# Minibinder variants against a putative 3-methyladenine DNA glycosylase

Target, a putative 3-methyladenine DNA glycosylase from Burkholderiaceae: MKTSALEVGDSRAAPVAIIALAREELPVDTVQLARFMVGKYLVHDLPQGRVSGRLVETEAYPLGDSTSHAYRGLRRYNAALFRPPGHAYVRLVYGASYMINMSAEAEGLGAAVLFRAVEPVGGIALMRERRGEVAAIDLARGPGRLCAAFDIGPEHDGADLCAGGALWIGRAADESARAASRAVAATKRIGLSREMHALLRFYEPGSPFVSGPKRLLTAAR

Starting minibinder, 88 residues: PPRTVDQIAALMDEVIAEFARQAREVAAAGSGDDADDEMELILRAQGDKFDDLYDEYKALEPNATDAEKARIEELEDKFDDVEERDGR

The target site is largely made of loops and is rich in arginine. Binder helix 2 runs from target Arg131 and Arg145, past Tyr94 and Arg116, to Arg194 and Tyr71. Binder helix 3 presents acidic side chains to target Arg72, Arg75, Arg76 and Arg91.

All structures here are modelled, and every effect on binding is computed from them rather than measured. Each step is compared with the parent sequence, meaning the best design up to that point.

## Step 1: Arg44Phe

The Arg44Phe variant is a drop, predicted to bind the target worse. On binder helix 2, Arg44 forms a salt bridge with target Glu59, hydrogen-bonds to Tyr61 and the Ile190 backbone, and rests against Gly191 and Leu192, despite the like charge of target Arg116 nearby. The variant has no reliable placement on the target. A phenyl ring offers neither charge nor hydrogen-bond donors, which probably explains the loss.

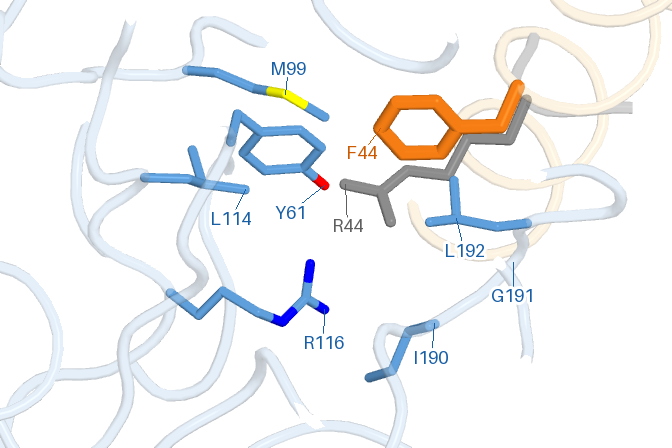
Arg44Phe, with the old side chain gray, the new one orange, and target residues including Tyr61, Arg116 and Ile190 blue. Only one of the repeated predictions is pictured each time, with dashes for its possible hydrogen bonds; a bond that most other predictions lack is treated as absent in the text.

## Step 2: Asp81Asn and Arg85Phe

Bottom line on Asp81Asn with Arg85Phe: poorer predicted binding. On binder helix 3, Asp81 pairs with target Arg76, while binder Arg85 only grazes target Leu92 and Gly95. Neutralizing the aspartate is a plausible cause, but the new pose is uncertain and the mutations cannot be separated.

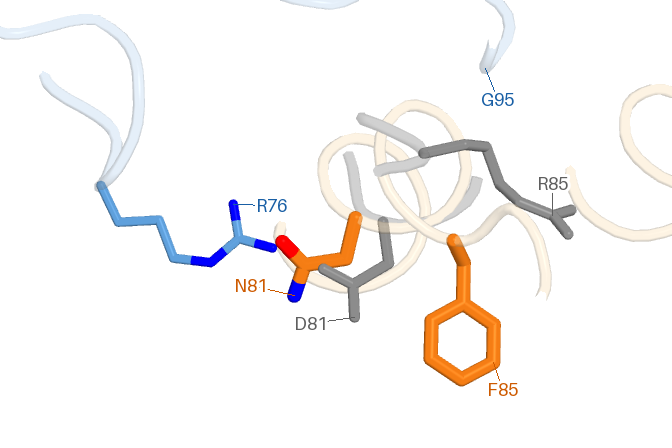
Asp81Asn and Arg85Phe laid onto the earlier design's pose, with target Arg76 and Gly95.

## Step 3: Glu40Val and Glu84Asp

Checked in silico, Glu40Val with Glu84Asp looks like a binder downgrade. Glu40 on binder helix 2 lies against target Tyr94 and forms a salt bridge with Arg116; Glu84 on helix 3 makes only glancing contact. No dependable complex emerges. Valine cannot pair with arginine, though shortening binder residue 84 may also matter.

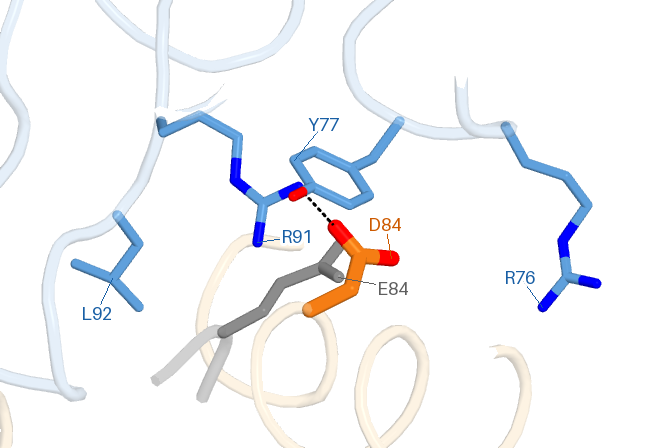
Glu84Asp with target Arg76, Tyr77, Arg91 and Leu92.

## Step 4: Asp48Ser

The Asp48Ser variant shows no gain and no loss in predicted binding. Asp48 on binder helix 2 hydrogen-bonds to target Ser193 and to the backbone of Ser193 and Arg194. Serine gives up the backbone bonds but keeps the Ser193 side-chain bond and the packing against Arg194. Binder Asp51 gains a backbone hydrogen bond with target Arg194, which may compensate. The parent sequence stays.

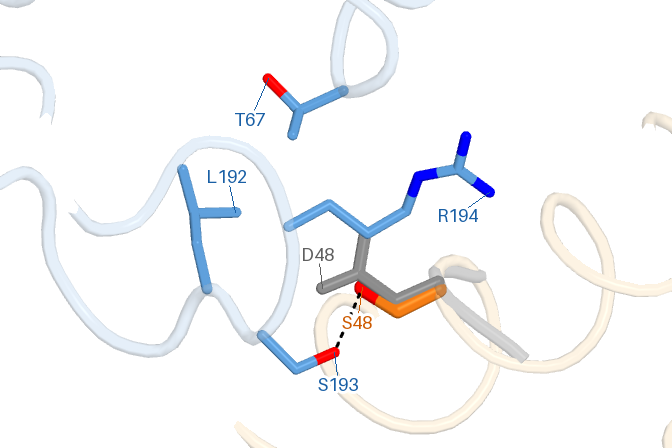
Asp48Ser with target Thr67, Leu192, Ser193 and Arg194.

## Step 5: Asp36Ala

Bottom line on Asp36Ala: predicted binding is essentially unaffected, and the mutation is not kept. Asp36 on binder helix 2 only brushes target Tyr94 and Ser97, so alanine seems to have little to lose. Around target Tyr94, binder Ala23 and Val82 gain contact as Glu40 and Leu43 lose it.

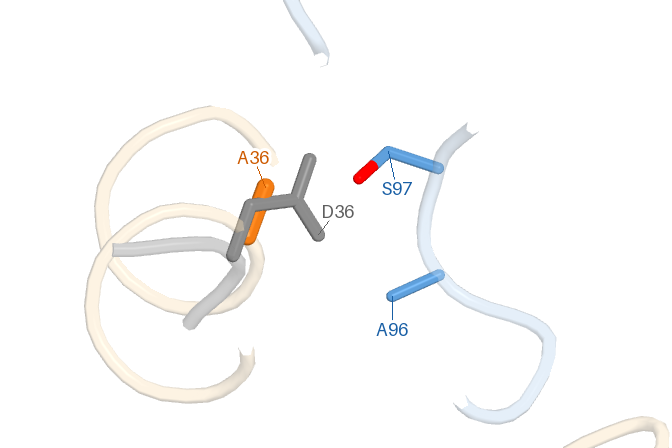
Asp36Ala with target Ala96 and Ser97.

## Step 6: Arg44Tyr

Checked in silico, Arg44Tyr looks like a downgrade. The variant cannot be placed with confidence. Tyrosine has a hydroxyl that phenylalanine lacks, but a rigid, neutral ring apparently still cannot replace arginine's links to target Glu59, Tyr61 and Ile190.

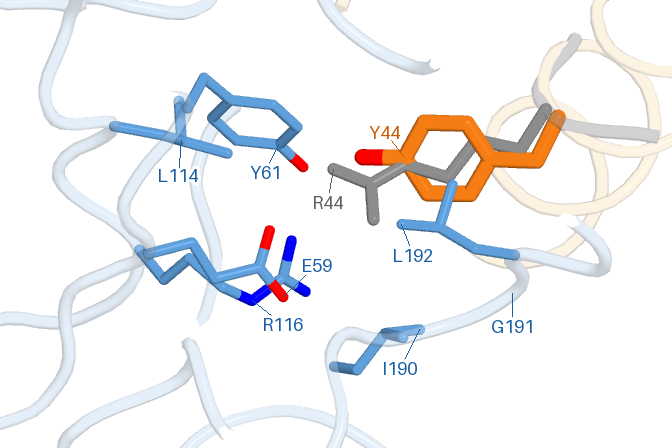
Arg44Tyr with target Glu59, Tyr61, Arg116 and Ile190.

## Step 7: Glu40Val and Asp80Glu

The variant with Glu40Val and Asp80Glu is a drop, expected to bind worse. Asp80 on binder helix 3 bridges to target Arg72 and Arg75, touches Tyr77 and makes a backbone hydrogen bond with Arg91. Glutamate keeps the charge with a longer reach, while valine again removes the acid facing target Arg116. The pose is unresolved, and either mutation could be responsible.

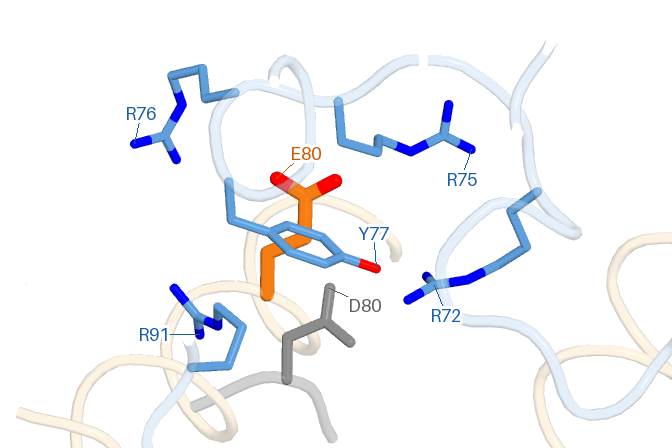
Asp80Glu with target Arg72, Arg75, Tyr77 and Arg91.

## Step 8: Asp33Arg, Asp48Arg and Glu76Ala

Bottom line on Asp33Arg, Asp48Arg and Glu76Ala: poorer computed binding. On binder helix 2, Asp33 pairs with target Arg131 and Arg145, and Asp48 sits against target Arg194. Glu76 on helix 3 pairs with target Arg72 and Arg75. There is no trustworthy new pose, but removing acids and adding arginines likely turns attraction into repulsion.

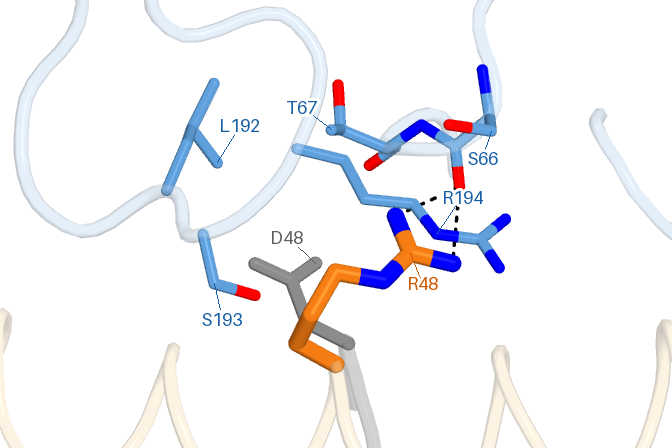
Asp48Arg with target Ser66, Thr67, Ser193 and Arg194.

## Step 9: Asp51Thr

The Asp51Thr variant is a keeper, predicted to bind the target far better. Asp51 on binder helix 2 forms a salt bridge with target Arg72 and leans on Arg194. Threonine gives up the bridge, keeps the Arg194 contact and settles against target Tyr71, as binder Tyr54 now does too. At target Tyr94, binder Ala23 gains contact while Glu40 and Leu43 lose it.

Threonine's methyl group plausibly suits the aromatic ring better than a carboxylate does, and target Arg72 still has binder Glu76 and Asp80 as partners. This variant becomes the parent sequence.

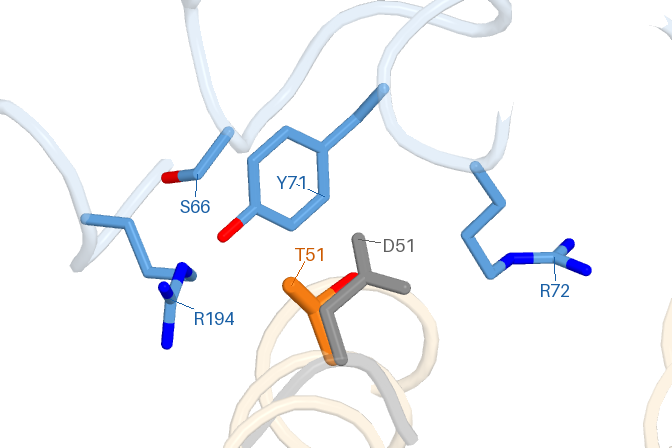
Asp51Thr with target Ser66, Tyr71, Arg72 and Arg194.

## Step 10: Ala23Leu

Checked in silico, Ala23Leu looks like a wash. Ala23 on binder helix 1 touches target Tyr94, whereas leucine makes no lasting contact, suggesting that this touch contributes little. Alanine stays.

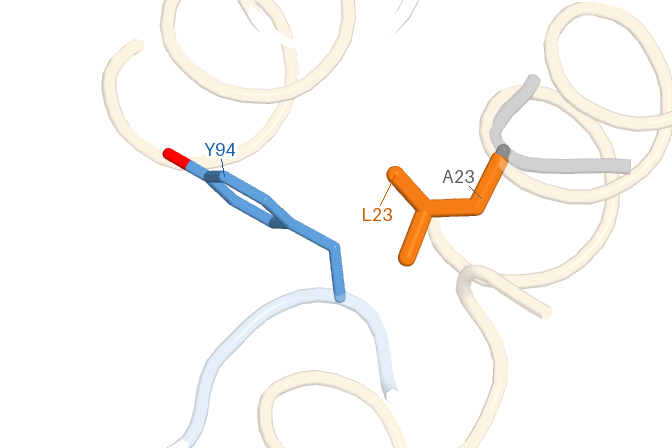
Ala23Leu with target Tyr94.

## Step 11: Asp37Ala, Arg44Met and Phe50Tyr

Bottom line on Asp37Ala, Arg44Met and Phe50Tyr: far poorer predicted binding. All lie on binder helix 2. Ala37 loses the salt bridge to target Arg145. Met44 still lies against target Gly191 and Leu192 but has no polar links to Glu59, Tyr61 or Ile190. Tyr50 meets target Arg72 more fully than phenylalanine does.

Elsewhere, binder Asp33, Asp36 and Glu76 lose their bonds to target Arg131, Ser97 and Arg75, respectively. The widespread polar losses probably outweigh the added packing.

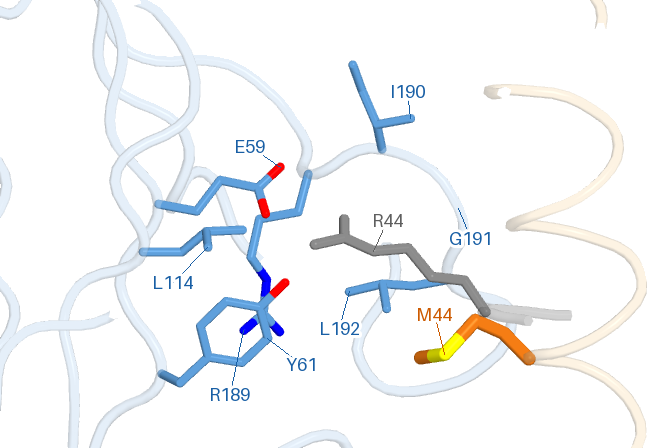
Arg44Met with target Glu59, Tyr61, Gly191 and Leu192.

## Step 12: Asp55Lys

Checked in silico, Asp55Lys looks like a large downgrade. Asp55 on binder helix 2 hydrogen-bonds to target Tyr71 and forms a salt bridge with Arg194. Lysine still touches the tyrosine but loses these bonds and puts positive charge beside the arginine. That reversal is the likely cause, and a new contact between binder Thr51 and target Ser66 does not offset it.

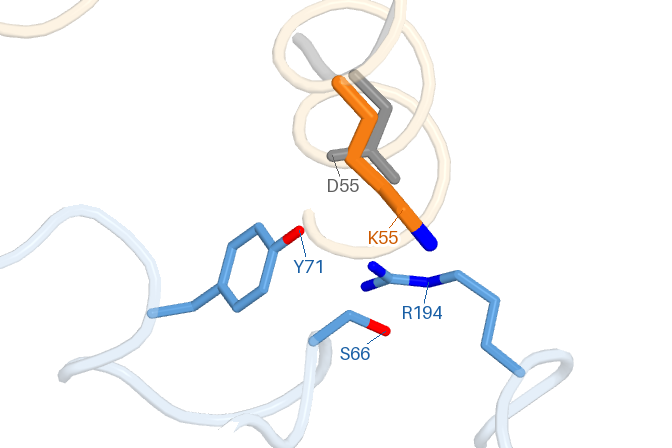
Asp55Lys with target Ser66, Tyr71 and Arg194.

## Step 13: Asp80Tyr

The Asp80Tyr variant is a drop, with weaker modelled binding. Tyrosine fits against target His69, Arg72 and Tyr77 and hydrogen-bonds to Arg72, but the aspartate's salt bridges to Arg72 and Arg75 disappear. Binder Asp77 also loses its bridge to target Arg75. Charge pairing seems more valuable here than aromatic surface.

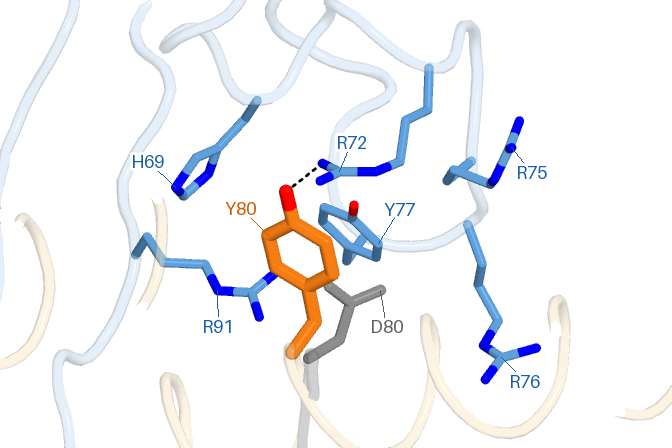
Asp80Tyr with target His69, Arg72, Arg75 and Tyr77.

## Step 14: Asp33Glu and Asp80Ala

Bottom line on Asp33Glu with Asp80Ala: poorer predicted binding. Binder Glu33 trades the salt bridges to target Arg131 and Arg145 for a backbone hydrogen bond with Arg145, and comes near the like charge of target Asp138. Binder Ala80 still contacts target Tyr77 and Arg91 but cannot pair with Arg72 or Arg75. Either loss could account for the result.

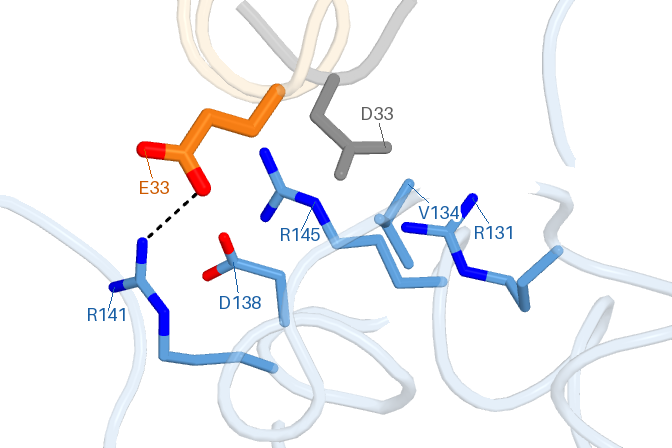
Asp33Glu with target Arg131, Asp138 and Arg145.

## Step 15: Asp36Glu and Arg85Asn

Checked in silico, Asp36Glu with Arg85Asn looks like a binder upgrade. In the parent sequence, Asp36 hydrogen-bonds to target Ser97; glutamate keeps that bond and also reaches target Gly144. Binder Asp33 gains a backbone hydrogen bond with target Arg145, and binder Leu43 replaces Ala23 against target Tyr94.

Binder residue 85 hardly meets the target in either form, but removing its positive charge may help near so basic a surface. Neither mutation is isolated, and both carry forward.

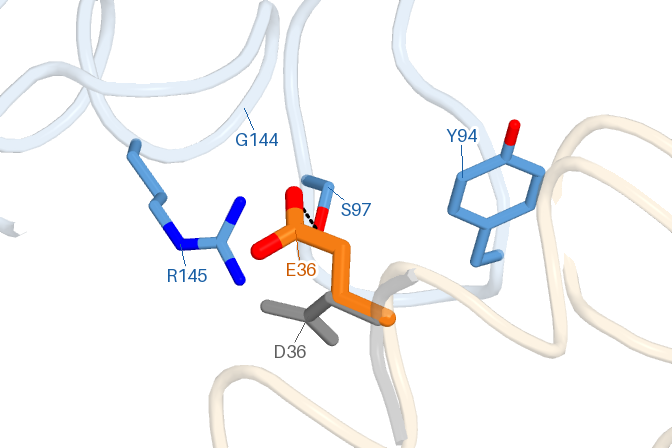
Asp36Glu with target Tyr94, Ser97, Gly144 and Arg145.

## Step 16: Arg44Lys and Asp86Gly

The variant with Arg44Lys and Asp86Gly gives no predicted gain or loss. Binder Lys44 keeps the hydrogen bond to the target Ile190 backbone and the contacts with Gly191 and Leu192, but loses Glu59 and Tyr61. In the binder's terminal loop, Gly86 largely gives up the aspartate's contact with target Tyr94. A long, positive side chain may be enough at position 44, although the glycine could mask a cost. The parent sequence stays.

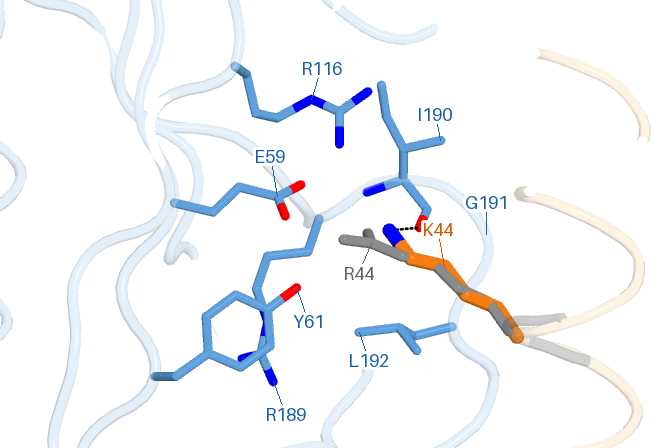
Arg44Lys with target Glu59, Tyr61, Arg116 and Ile190.

## Step 17: Glu36Gln, Leu43Gly and Asp86Gly

Bottom line on Glu36Gln, Leu43Gly and Asp86Gly: improved predicted binding. Binder Gln36 keeps the hydrogen bond to target Ser97 but no longer reaches Gly144. Gly43 on helix 2 and Gly86 in the loop both lose packing against target Tyr94. The contacts do not explain the gain, and no single mutation can be credited. All three enter the parent sequence.

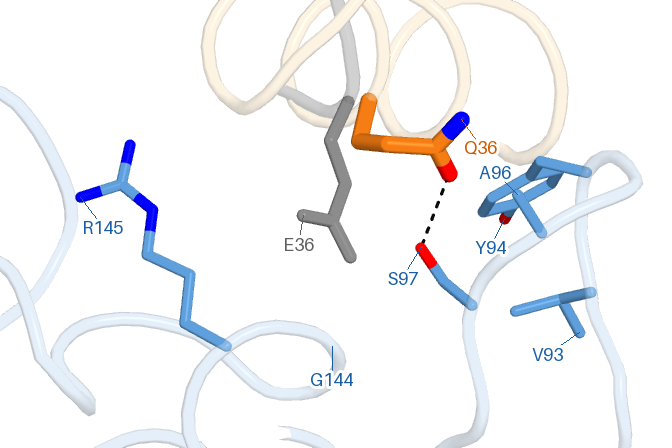
Glu36Gln with target Tyr94, Ser97, Gly144 and Arg145.

## Step 18: Arg44Gln, Asp55Glu and Asn85Met

Checked in silico, the combination of Arg44Gln, Asp55Glu and Asn85Met looks like a large downgrade. Binder Gln44 holds the target's Ile190 to Leu192 stretch but loses Glu59 and Tyr61. Binder Glu55 preserves the aspartate's contacts, Met85 stays peripheral, and Glu84 loses a salt bridge to target Arg91. Lysine loses the same partners at position 44 with no net penalty, so the missing positive charge is a suspect, though neither substitution is tested alone.

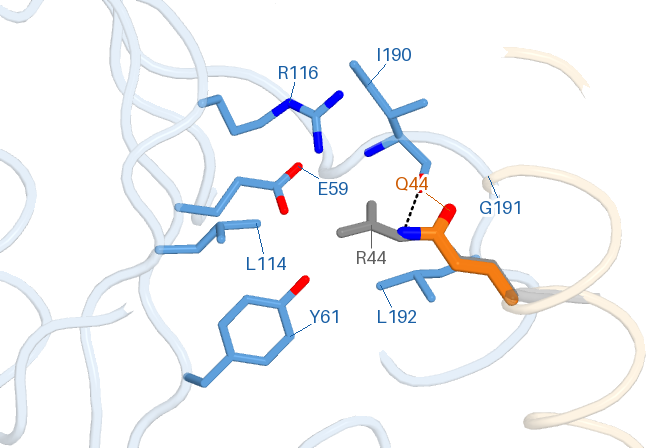
Arg44Gln with target Glu59, Tyr61, Ile190 and Leu192.

## The best design

The step 17 variant ranks highest and is predicted to bind far better than the start, with a confidently modelled interface. Its net mutations are Asp36Gln, Leu43Gly, Asp51Thr, Arg85Asn and Asp86Gly.

Final sequence: PPRTVDQIAALMDEVIAEFARQAREVAAAGSGDDAQDEMELIGRAQGDKFTDLYDEYKALEPNATDAEKARIEELEDKFDDVEENGGR

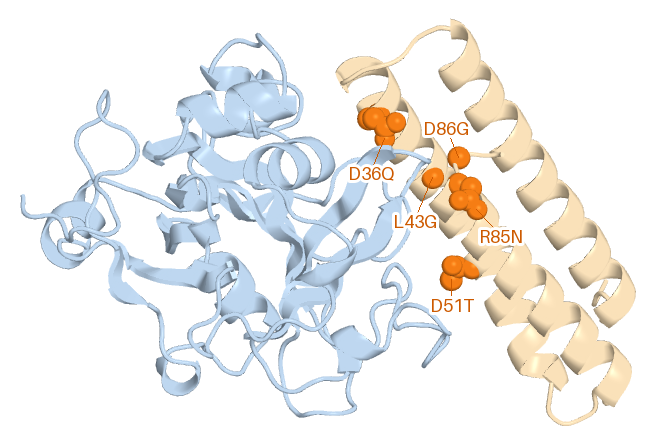
The whole final complex, with the target pale blue, the binder pale orange and side chains that differ from the start as orange spheres.

## What this target wants from a binder

The predictions favor acidic helices matched to the target's arginines. The clearest cases are binder Asp55, facing target Arg194, and binder Asp80, facing target Arg72 and Arg75. Combined mutations also suggest keeping binder Asp33, Asp37, Glu40, Glu76 and Asp81.

Within that acidic face, binder position 44 favors a long, positive side chain near target Glu59: arginine, or possibly lysine. Position 51 strongly favors threonine over aspartate against target Tyr71. Binder position 48 tolerates serine, and position 36 accepts several side chains, with glutamine bonding to target Ser97 in the best design. Binder Gln36, Gly43, Asn85 and Gly86 are supported as improvements only in combination.

The predictions argue against aromatic or other neutral residues at binder position 44, positive charge beside target Arg194, and trading the salt bridges of binder Asp80 for bulk.